# Editing a minibinder against an AbiEi antitoxin

The target is the bacterial transcriptional regulator AbiEi, the antitoxin of a type IV toxin–antitoxin system.

Target sequence: MKKELQIPEDKKIINTKELQKLGFSYYKINKFVEEGKLNRLNKSNYENCNFNGEVSDLIYVYAYAPTGVICLMSAAVYYGLSNYRPDSIDVALPRKKNITTLPDWPTFNLYYFQKERYETGILEQWTGENRFKIYDIEKTVVDIIYYRNKIGIEETKEILTKYLKKEDRNINKLYRYAERLKCSDVLKTYLEVLI

Starting binder: QASFDDFDALLQRLFRALNSDDDDDDDDDDDDDDSSSDAIRDLLTDALLRLIERASESGDAASSRVLIRALIAALTGNMSNASLLRIIRRFQ

All structures and changes in binding described here come from computation, not measurement.

## L49→W

Binder L49, on helix 2, rests against target R169 and I171. Tryptophan here is predicted to boost binding. W49 keeps both partners and reaches target L164, L191 and I195, so its broad ring probably covers more hydrophobic surface. This variant becomes the baseline.

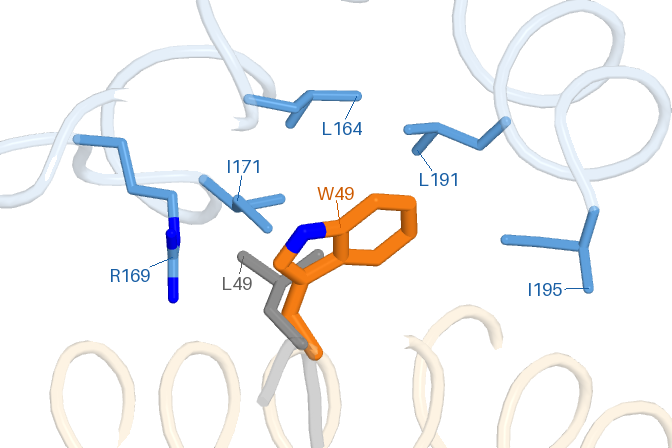
L49→W beside target L164, R169, I171, L191 and I195, with the old side chain gray, the new one orange and target residues blue. These views use one predicted model apiece and draw its polar contacts as dashes; only those that persist from model to model count as bonds in the text.

## D42→N

On helix 2, D42 hydrogen-bonds to target N170 and N172. Predicted binding holds steady with asparagine, and the baseline stays. N42 retains only the bond to N172, suggesting that the charge and the N170 bond are dispensable.

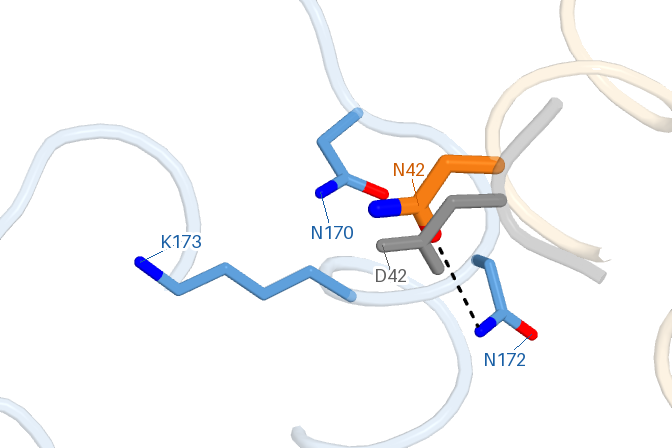
D42→N near target N170, N172 and K173.

## D46→P

D46, also on helix 2, forms a salt bridge with target R169. The edit is predicted to diminish binding sharply and is dropped. The bridge disappears, as do the hydrogen bonds from binder D42, although binder E53 now pairs with R169. Proline probably distorts the helix besides removing the charge.

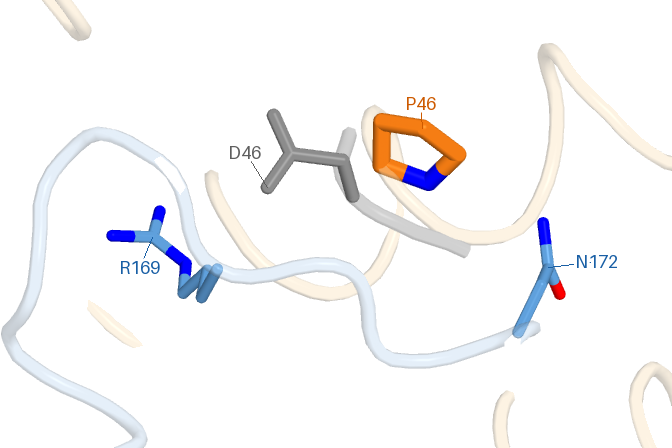
D46→P near target R169 and N172.

## A2→E, R50→Q and S64→W

A2 on helix 1 has no stable target contact, R50 on helix 2 lies near the like-charged target R169, and S64 on helix 3 grazes target I195. Together the edits are predicted to diminish binding, so none is kept. E2 finds no partner, while Q50 and W64 only brush target R169 and E192, respectively. The cost cannot be assigned to any one edit.

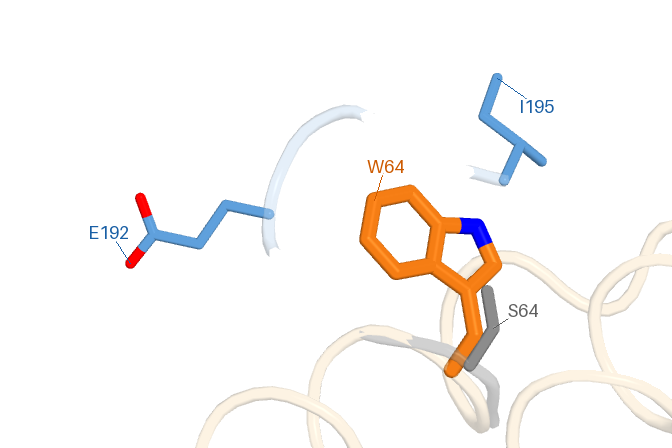
S64→W near target E192 and I195.

## S3→E

S3, on helix 1, makes no lasting contact with the target. Glutamate leaves predicted binding about level, and the baseline is unchanged. E3 also stays clear of the interface, which likely explains the tolerance.

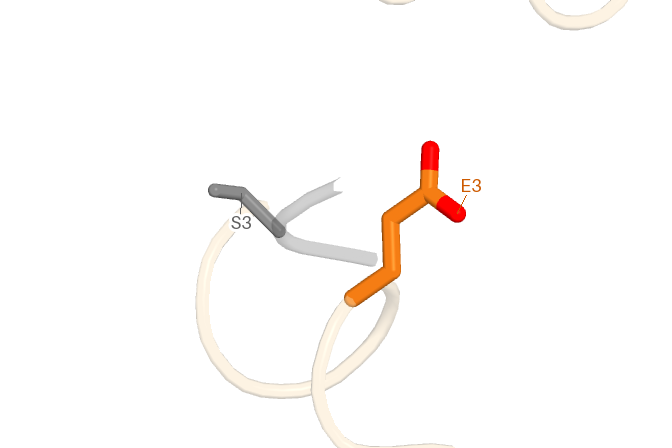
S3→E with the old binder overlaid on the new pose and no target residue close enough to draw.

## W49→I

The baseline's W49 lies against target L164, R169, I171, L191 and I195. A steep fall in binding is predicted for isoleucine, so tryptophan stays. The variant cannot be placed reliably on the target. Since the equally sized leucine was tolerated, isoleucine's branching near the backbone may matter along with the lost ring.

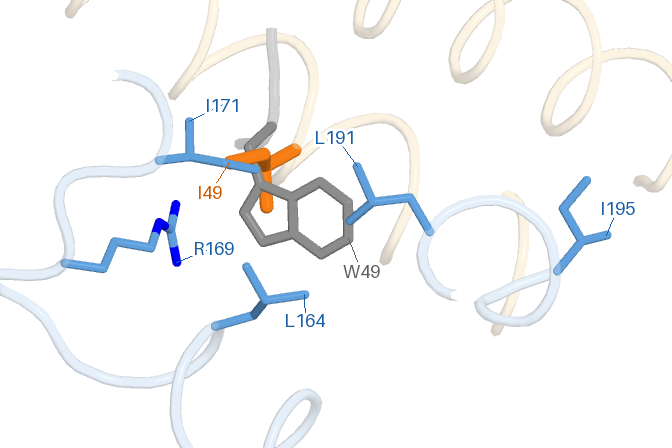
W49→I beside target L164, R169, I171, L191 and I195.

## L75→I

On helix 3, L75 packs against target I171 and Y175 and has a backbone hydrogen bond with R176. This edit is predicted to diminish binding and is set aside. I75 keeps Y175 but loses I171 and the hydrogen bond, perhaps because its earlier branch point shortens its reach.

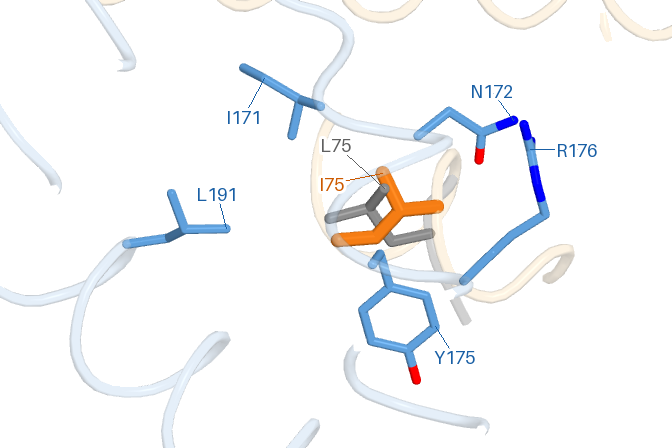
L75→I among target I171, N172, Y175, R176 and L191.

## L75→F

The same leucine, against target I171 and Y175, now becomes aromatic. Phenylalanine is predicted to diminish binding greatly, and L75 remains. F75 still touches both residues, but the backbone bond with target R176 is gone. Taken with isoleucine, this suggests that the site selects for shape as well as hydrophobicity.

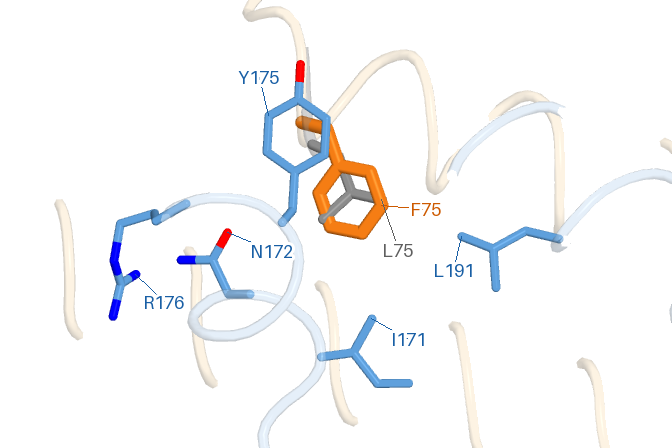
L75→F among target I171, N172, Y175, R176 and L191.

## T45→Y

T45, on helix 2, just reaches target N172. The variant is predicted to bind far more weakly and is discarded. Y45 packs against N172, while binder D42 loses its bond to target N170. D42→N lost that bond harmlessly, so crowding by the ring is a likelier cause.

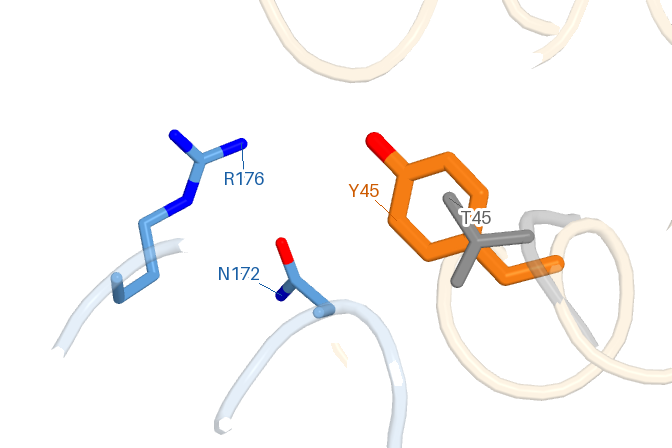
T45→Y near target N172 and R176.

## I68→F

I68, on helix 3, sits against target E192 and I195. The prediction is a boost in binding, making this the new baseline. F68 adds target L191, and binder L75 regains contact with target N172. The larger ring plausibly fills out the hydrophobic patch it shares with W49.

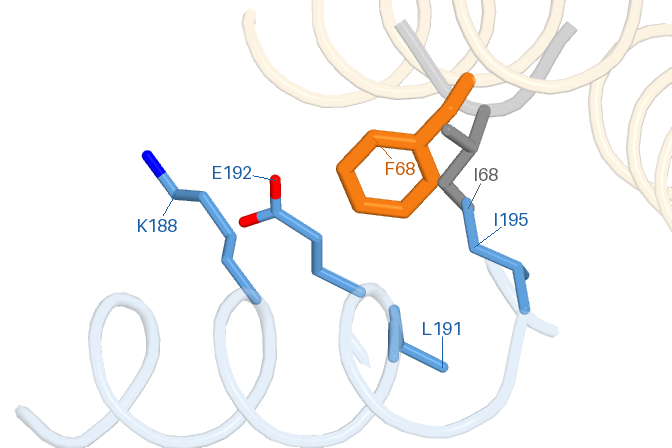
I68→F beside target K188, L191, E192 and I195.

## D42→G and S64→I

D42 hydrogen-bonds to target N170 and N172, while S64 skims target I195. The pair is predicted to diminish binding heavily, and neither is retained. I64 packs against I195, but G42 loses both bonds. Glycine may also loosen helix 2, though the two edits cannot be separated here.

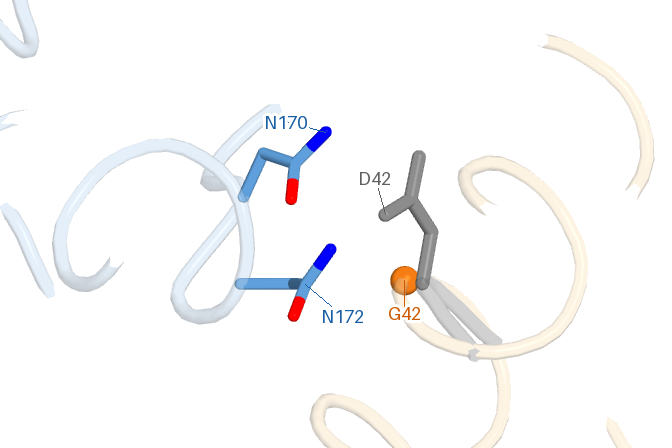
D42→G near target N170 and N172.

## S56→E

S56, on helix 2, lightly touches target I195. With glutamate, predicted binding drops markedly, so the baseline stands. E56 gains no new partner, and binder D38 loses a salt bridge with target R176. I195 ends the target chain, so repulsion from its terminal carboxylate is one possible reason.

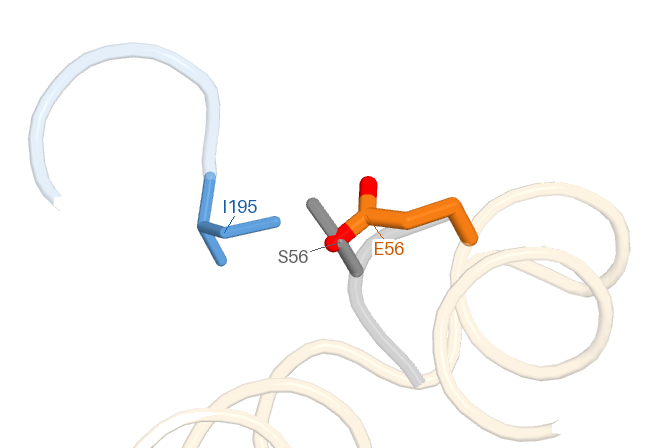
S56→E near target I195.

## S64→A

S64 has only a glancing contact with target I195. Alanine is predicted to make little difference to binding and is not adopted. A64 touches I195 just as lightly, suggesting that the serine hydroxyl contributes little.

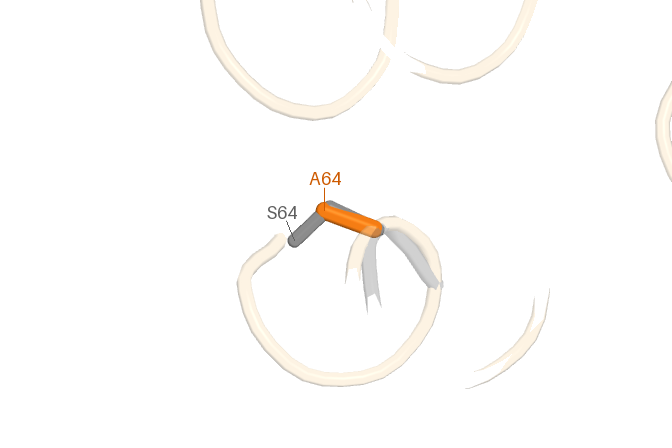
S64→A, with no target residue close enough to draw.

## T45→S, L75→R and T76→N

T45 grazes target N172, L75 packs against target I171, N172 and Y175, and its neighbor T76 brushes Y175. This combination is predicted to diminish binding severely and is abandoned. No dependable bound arrangement emerges. A charge at the shape-sensitive position 75 is a reasonable suspect, but no variant tests it alone.

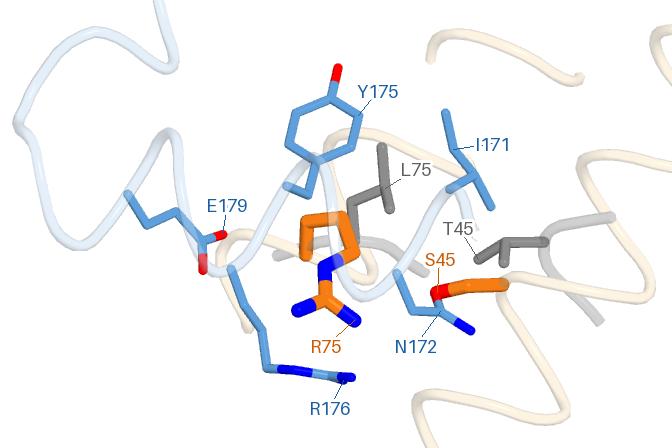
L75→R and T45→S near target I171, N172, Y175, R176 and E179.

## S56→K and R69→D

S56 sits at the edge of target I195, and R69 on helix 3 has no steady partner on the target. These edits are predicted to boost binding, and both enter the baseline. K56 hydrogen-bonds to the backbone of target L194 and packs against L194 and I195. D69 makes no stable contact, but binder R65 gains a salt bridge with target E192. Lysine may suit the chain end that seemed to repel glutamate, although either edit could contribute.

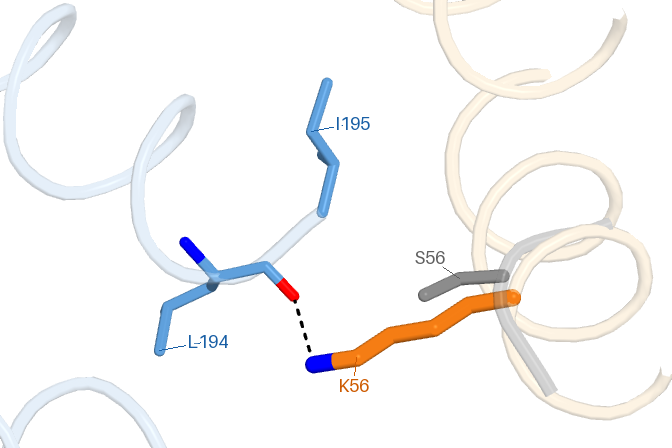
S56→K beside target L194 and I195.

## F4→D, E53→M and L84→S

F4 on helix 1 and L84 on helix 4 lack stable target contacts, while E53 on helix 2 forms a salt bridge with target R169. A boost in binding is predicted for the set, which is carried forward. M53 trades the bridge for packing against target I195, and binder R41 now meets target N172. D4 and S84 remain off the interface. Methionine may extend the hydrophobic cover, but its share of the gain is not isolated.

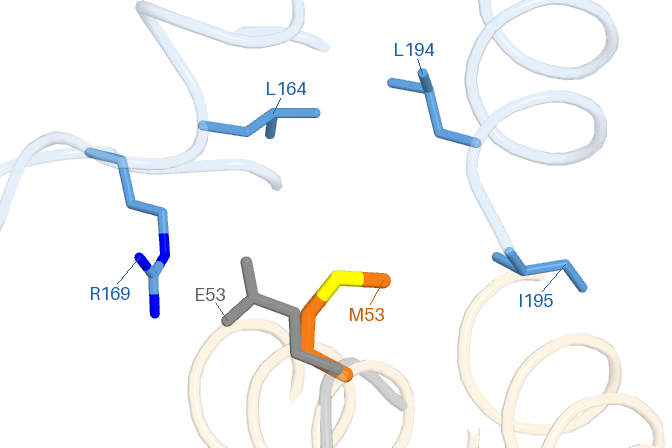
E53→M near target L164, R169, L194 and I195.

## The resulting design

The best design carries F4→D, L49→W, E53→M, S56→K, I68→F, R69→D and L84→S. It is predicted to bind far better than the starting binder, with a confidently modelled interface.

Final binder: QASDDDFDALLQRLFRALNSDDDDDDDDDDDDDDSSSDAIRDLLTDALWRLIMRAKESGDAASSRVLFDALIAALTGNMSNASSLRIIRRFQ

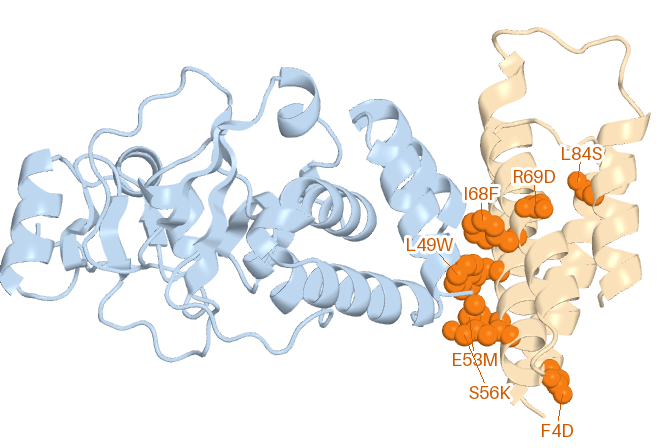
The final complex, with the target pale blue, the binder pale orange and side chains that differ from the start as orange spheres.

## What the predictions favor

Binder helices 2 and 3 carry the interface. The predictions favor aromatic coverage of target L164, I171, L191 and I195, supplied by tryptophan at binder position 49 and phenylalanine at 68, with I52 and M53 alongside. At 75, against target I171 and Y175, they favor leucine over both isoleucine and phenylalanine.

Around this core, the favored arrangement has aspartate or asparagine at binder position 42 to hydrogen-bond with target N172, and an acid at 46 facing target R169. Binder K56 reaches the backbone of target L194, and binder R65 pairs with target E192. Support for K56 and M53 comes only from combined edits.

The predictions argue against isoleucine at binder position 49, proline at 46, a bulky ring at 45 and glutamate at 56. Extra contact alone is a poor guide: the new side chain needs the shape and charge that suit its part of the target.